Researcher: The binder covers a surface of bacterial bleomycin resistance protein where a hydrophobic patch lies beside acidic loops.

The target sequence is MTTNPDLVPELAVTDYEASRRFWCDLVGFSLRYERPEEGFGYLVMGRAHLMLDQIDQGRTWATGPLEFPLGRGINFEVQVDNLDGTLQRITEAGWPIFVEPEEKWYRAGDVEIGVRQFLIQDPDGYLVRLQQGIGEKPTSKTHADCTQDVRSSD

The starting design, a 70-residue minibinder, is GERRREIYRQIYSAIRRQALALVEVLAAQRKAEEESGGSTPEEEAKYKARKKAIRKRFKAEMDALEAQLQ

The predicted pose of the binder on its target:
């Protein structure tokens, strides 16, 4: 029984029903509520919240001309529990992959954090980075005697 | 089976085709507005009608494909 998160992106889309199908059926979001007469839907997956708003039917607060791909300069990192299952569903649907699956390790204080990820675009070109954590490992101790940093990871 | 997978592939192909067609209409509308220095109600209605026709074709295609899944 909580309010929405303090930040919820709202994507302007060309066709609400097509986008809802992509985000729910391919990516794995669930519809929390919708106002289909306004071309609007509120989607949730875990702690991720996302709104869809159809151009020409709801409110449109465009900051400039809308040209494909929409959402230039932003990407949405979305955590998934089963990346291989999501990848299989997407490729079996014949949906193009923007960046093929990759493994990355990032330094975060005294550990390295591992992720696997791949990228796709939604129907309007919004870039989606689907990611799953694959564990942590200690970094090399070449920085011996570093003072503790109580909050160094994000 | 394989027949259901092929129907889903066609569903998602239709989604992508509609999105590209609608984006093309948006681009054409913007170009016309830039060339004429604005828009008129008649021009706005023209582009609204083109988008509506694209969405209607998509809906009909989706209904037909989903009927094959049942």
């Amino acid at each position: 029984m909580t309010t929405n998160p303090d930040l919820v992106p709202e994507l302007a889309v060309t066709d609400y029903e097509a986008s809802r199908r992509f985000w729910c059926d391919l990516v794995g979001f669930s519809l929390r509520y919708e106002r289909p007469e306004e071309g609007f839907g509120y989607l949730v997956m875990g702690r991720a919240h996302l709104m869809l708003d159809q151009i020409d039917q709801g409110r449109t607060w465009a900051t400039g001309p809308l040209e494909f791909p929409l959402g230039r300069g932003i990407n949405f990192e979305v955590q998934v529990d089963n990346l291989d299952g999501t990848l299989q569903r997407i490729t079996e649907a014949g949906w193009p992959i923007f960046v093929e699956p990759e493994e990355k390790w990032y330094r975060a204080g005294d550990v390295e954090i591992g992720v696997r990820q791949f990228l796709i675009q939604d129907p309007d070109g919004y870039l989606v980075r689907l990611q799953q954590g694959i564990g942590e490992k200690p970094t090399s101790k070449t920085h011996a005697d570093c003072t503790q940093d109580v909050r160094s990871s994000d | 089976g394989e027949r259901r997978r092929e129907i889903y592939r066609q569903i998602y192909s239709a989604i992508r085709r509609q999105a590209l067609a609608l984006v093309e209409v948006l681009a054409a509308q913007r170009k016309a507005e830039e060339e004429s220095g604005g828009s008129t109600p008649e021009e706005e209605a023209k582009y609204k009608a083109r988008k509506k026709a694209i969405r209607k074709r998509f809906k009909a295609e989706m209904d037909a494909l989903e009927a094959q899944l049942q």

How do they meet?

Modeller: The binder's first helix runs from target A93 and W95 across to F68, while its second forms salt bridges with target D15, R21 and D56. All structures and outcomes here are computed, with no experimental check. Each mutant is built on and compared with the working design, the best so far.

Researcher: Binder R16, in the first helix, rests against target W95 and P96. What does R16L do?

Modeller: It comes out behind in the prediction, with no reliable placement on the target. Arginine's long, flat-ended side chain may cover those rings better than leucine.

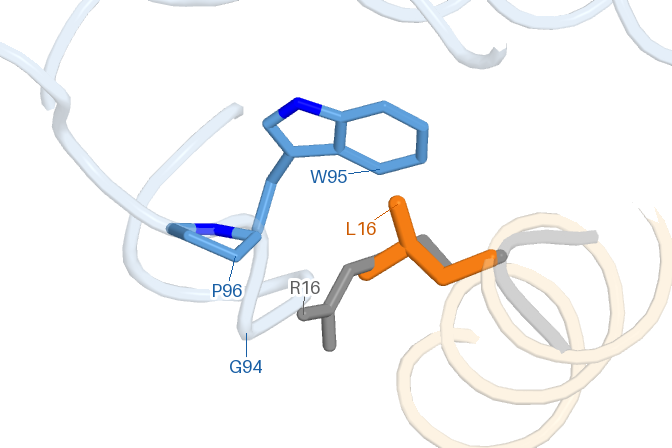
R16L beside target W95 and P96, with the old side chain gray, the new one orange and target residues blue. In every panel, a dashed line is a polar contact in that particular model; the text goes by what most predictions agree on, which may be fewer bonds.

Researcher: In the same helix, R5 grazes target E92 and L22 touches target T14. What about R5L with L22M?

Modeller: The pair is strongly disfavored by the calculation, and its binding mode is uncertain. Lost charge or altered packing could be responsible, but neither substitution is isolated.

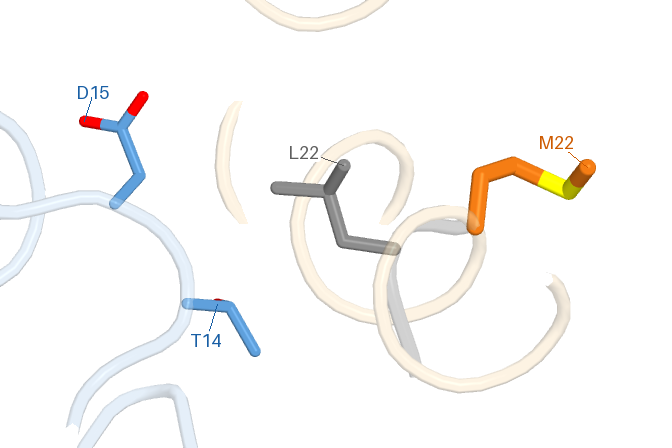
L22M overlaid on the earlier pose, near target T14 and D15.

Researcher: Binder Y8 has no stable target contact. How does Y8I fare?

Modeller: It comes out far ahead in the prediction and becomes the working design. I8 meets target A93, suggesting that a compact, branched side chain fits this edge of the hydrophobic patch better than a large ring.

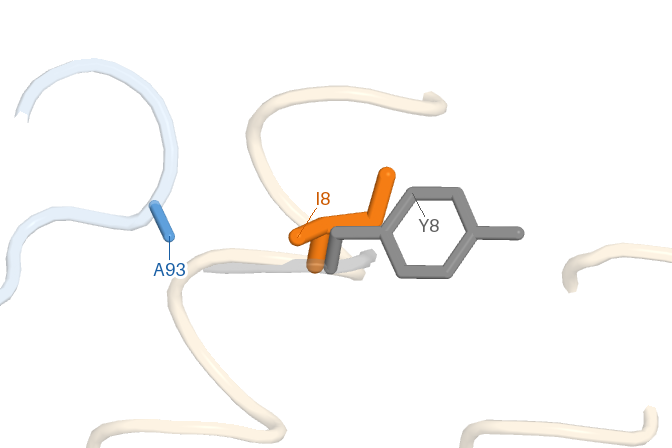
Y8I beside target A93.

Researcher: One turn along, Y12 lies against target R21, L26, A93 and W95. And Y12L?

Modeller: The predicted effect is strongly negative, and no dependable complex emerges. Leucine is hydrophobic too, but probably cannot span the patch as the ring does.

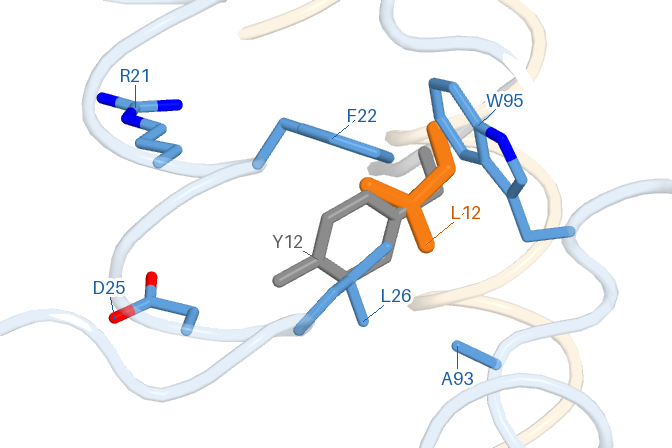
Y12L among target R21, L26, A93 and W95.

Researcher: In the second helix, K51 forms a salt bridge with target D56, and E66 with target R21. What of K51R with E66D?

Modeller: They are favored by the calculation, and both are carried forward. The bridges persist, and binder R51 and K48 now press against target D56. Binder Y12 gains a hydrogen bond to the target R21 backbone, while binder R55 trades its bridge to target D15 for packing. A closer fit around the acidic loop may help, though neither substitution can be credited alone.

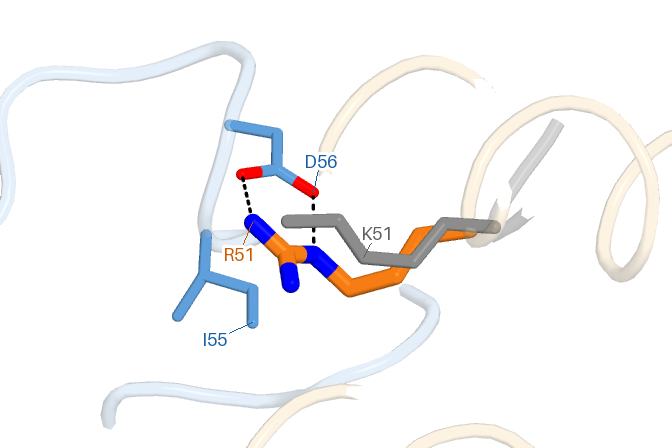
K51R beside target I55 and D56.

Researcher: M62, also in the second helix, leans on target R21. What happens with M62E?

Modeller: It is predicted to be very damaging, leaving no trustworthy pose. Although glutamate might pair with the arginine, nearby target D15 and E17 may repel it.

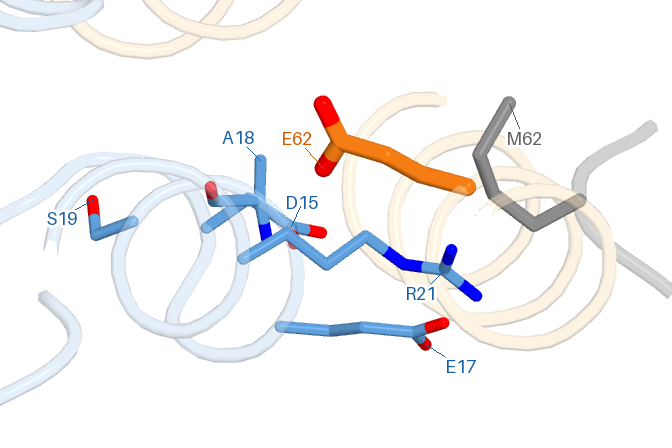
M62E overlaid on the earlier pose, near target D15, E17 and R21.

Researcher: The binder's L26, in the first helix, contacts target I55. What does L26F do?

Modeller: It is predicted to be tolerated, without gain, so leucine stays. The ring reaches target T14 as well as I55, but that extra contact apparently adds little.

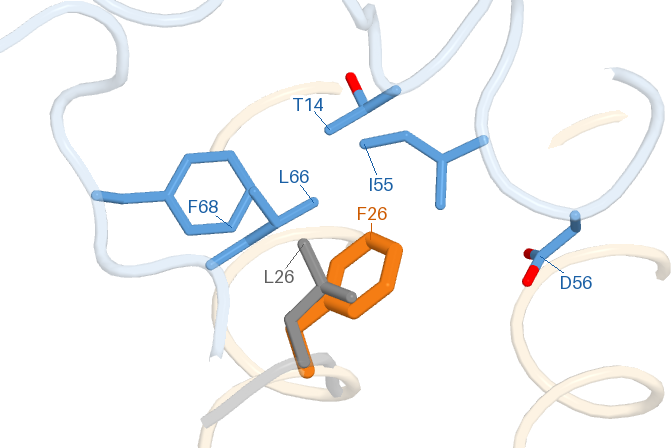
L26F beside target T14 and I55.

Researcher: Binder V25 makes no lasting target contact, while M62 touches target R21. How about V25S with M62I?

Modeller: This mutant comes out far behind in the prediction and cannot be placed reliably. Serine may destabilize the first helix, or branched isoleucine may fit poorly beside the arginine; the effects cannot be separated.

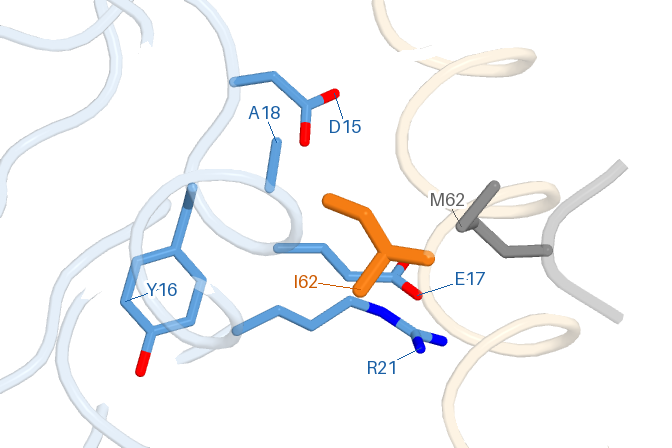
M62I overlaid on the earlier pose, near target A18 and R21.

Researcher: Binder R9 hydrogen-bonds to the backbone of target E92 and touches A93, while binder K48 meets target D56. And R9K with K48V?

Modeller: The predicted effect is neutral, and neither is kept. K9 lies against target E92 and A93 without the hydrogen bond, and V48 still meets target D56. Packing may be enough at both sites.

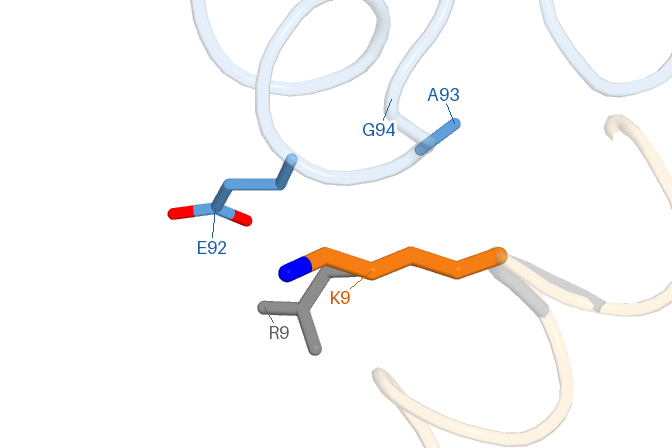
R9K beside target E92 and A93.

Researcher: Binder R51 lies against target D56 and pairs with its charge. What follows from R51L?

Modeller: It is predicted to weaken binding. Leucine hardly reaches the aspartate, binder K48 loses its contact there, and binder Y12 and R55 each lose a backbone hydrogen bond. Gains elsewhere, including R55's restored bridge to target D15, apparently cannot replace the positive charge here.

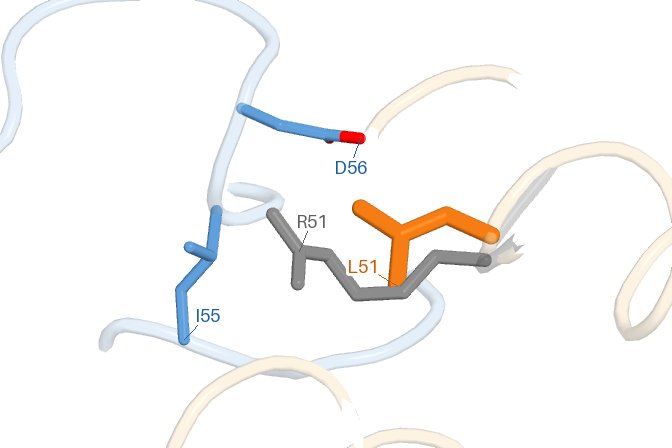
R51L beside target I55 and D56.

Researcher: Late in the first helix, R30 touches target P65 and forms a salt bridge with target E67. What about R30G?

Modeller: It comes out about level in the prediction, so arginine stays. Glycine gives up those contacts, while binder L20 gains one with target F68. The bridge seems dispensable, perhaps because water competes for it.

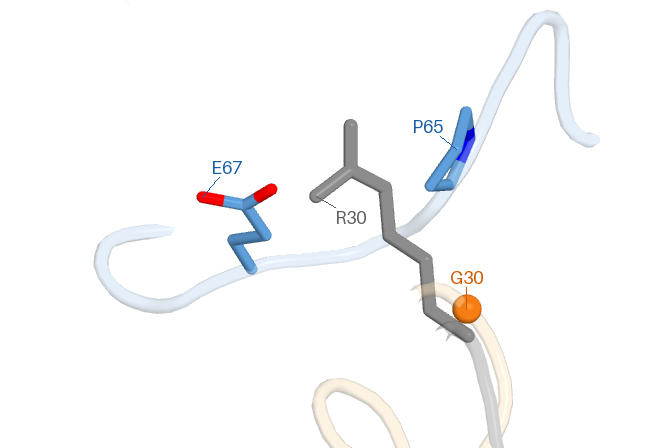
R30G beside target P65 and E67.

Researcher: Binder I11 only brushes target R21. How does I11K fare?

Modeller: The calculation disfavors it heavily and gives no clear binding mode. Lysine may bring a repelling charge close to the arginine, or disturb the binder's own packing.

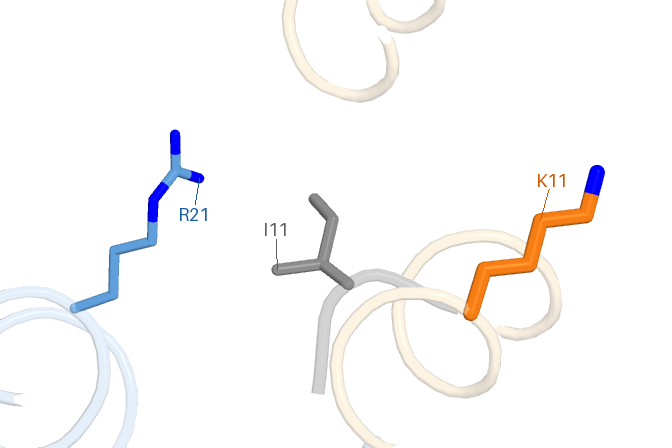
I11K overlaid on the earlier pose, near target R21.

Researcher: Binder Y12 bonds to the target R21 backbone and covers target L26, A93 and W95; binder R30 meets target P65 and E67. What of Y12Q with R30M?

Modeller: Together they are predicted to weaken binding greatly. Q12 keeps target L26 and W95 but loses A93 and the hydrogen bond, and M30 keeps only target P65. Since R30G is tolerated, the missing ring is the likelier cause.

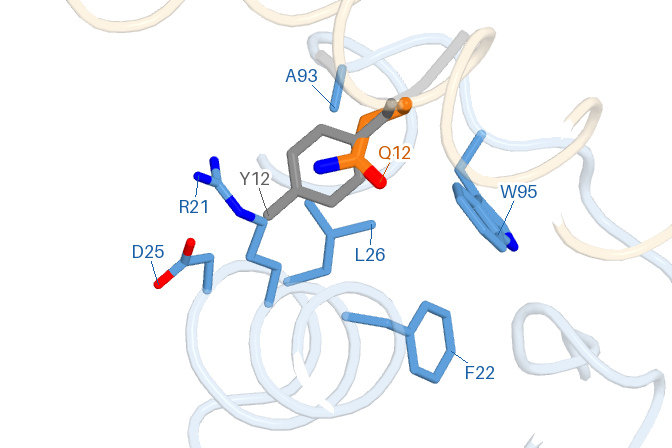
Y12Q among target R21, L26, A93 and W95.

Researcher: S39 in the binder's loop and E43 in its second helix have no regular target partners. And S39P with E43I?

Modeller: The predicted effect is sharply negative, with the pose unresolved. Interface contacts do not explain this; the substitutions may disturb the binder's fold.

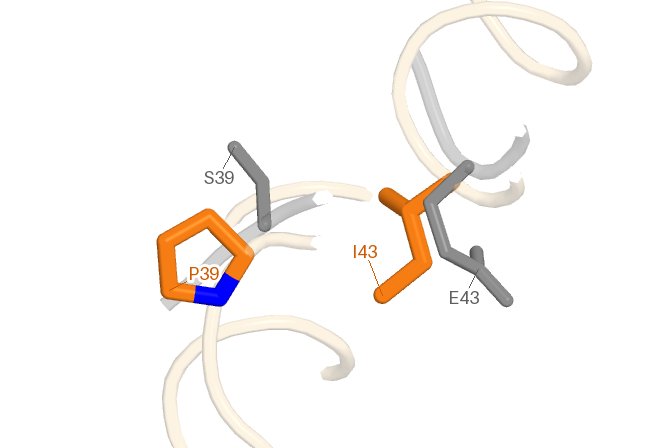
S39P and E43I overlaid on the earlier pose, with no target residue close enough to draw.

Researcher: What does Y12D do where the tyrosine covers the hydrophobic patch and bonds to the target R21 backbone?

Modeller: It is predicted to be severely damaging, and no credible complex results. Aspartate removes the ring and probably puts a charge against nonpolar surface, close to target D25.

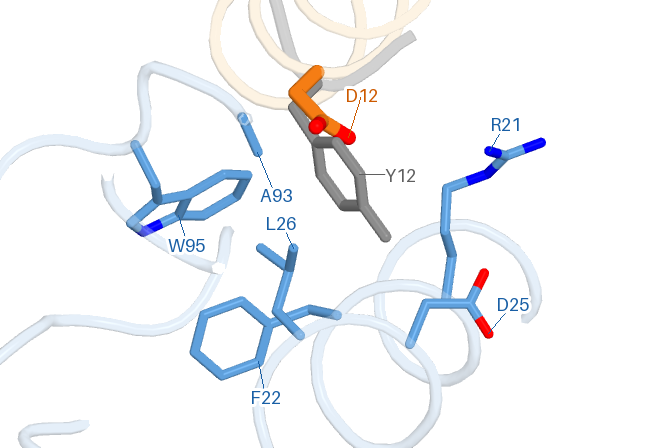
Y12D among target D25, L26, A93 and W95.

Researcher: V23, in the first helix, touches target F68, and binder M62 touches target R21. How about V23Q with M62Q?

Modeller: The calculation has no real preference, so the working design stands. Q23 retains target F68 and hydrogen-bonds to target D124 and the P123 backbone. Q62 leaves the arginine, and binder F58 loses target D15 and A18. Gains at one site may offset losses at the other.

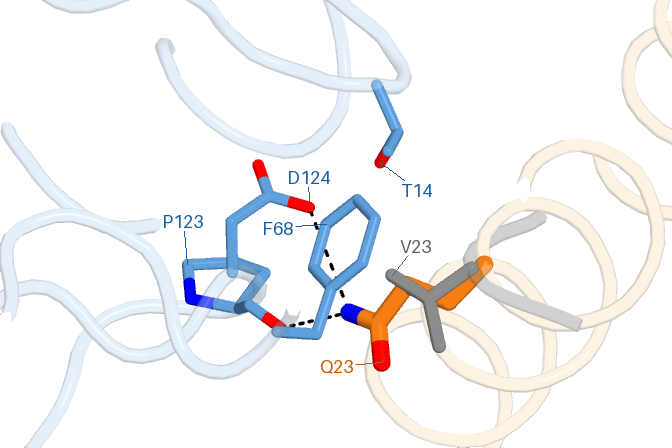
V23Q beside target F68, P123 and D124.

Researcher: And V23H, replacing that same valine against target F68?

Modeller: It is predicted to be advantageous and joins the working design. H23 contacts target T14, F68 and L70 and hydrogen-bonds to target D124. Binder R30 exchanges its salt bridge for a bond to the target L66 backbone. Histidine probably suits this mixed site by offering both a flat ring and a polar nitrogen.

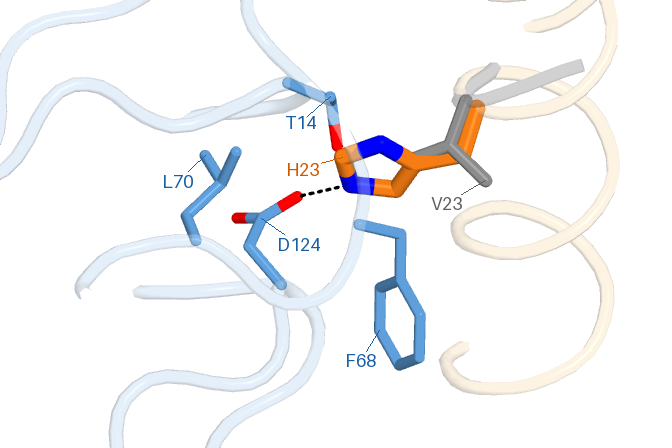
V23H among target T14, F68, L70 and D124.

Researcher: Which design is best overall?

Modeller: The one carrying Y8I, V23H, K51R and E66D. It comes out far ahead of the start in the prediction, with a confidently modelled interface.

Its sequence is GERRREIIRQIYSAIRRQALALHEVLAAQRKAEEESGGSTPEEEAKYKARRKAIRKRFKAEMDALDAQLQ

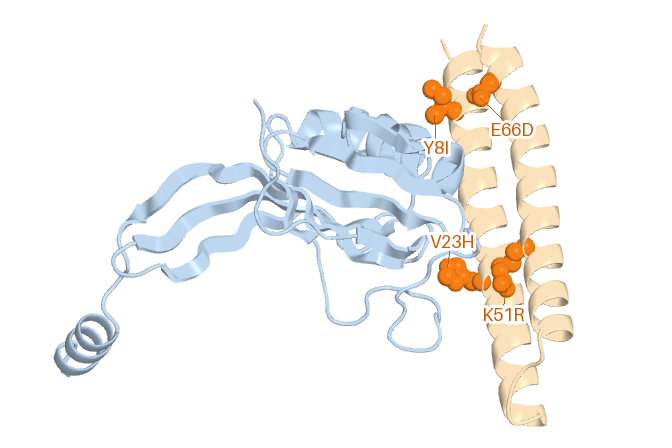
The final complex, with the target pale blue, the binder pale orange and side chains that differ from the start as orange spheres.

Researcher: What does this target want from a binder?

Modeller: The predictions favor covering the patch around target A93 and W95 with a compact hydrophobic residue at binder position 8, tyrosine at 12 and arginine at 16. Binder I15 also sits there, though no mutant tests it. They favor histidine at 23, facing target F68 and D124, and a positive charge at 51, facing target D56. The best design meets target R21 with methionine at 62 and an acidic residue at 66.

Binder positions 9, 26, 30 and 48 appear more forgiving. The calculation disfavors smaller, nonaromatic residues at 12, lysine at 11, glutamate at 62 and leucine at 16 or 51. It also suggests caution in and near the binder's loop, even where nothing touches the target.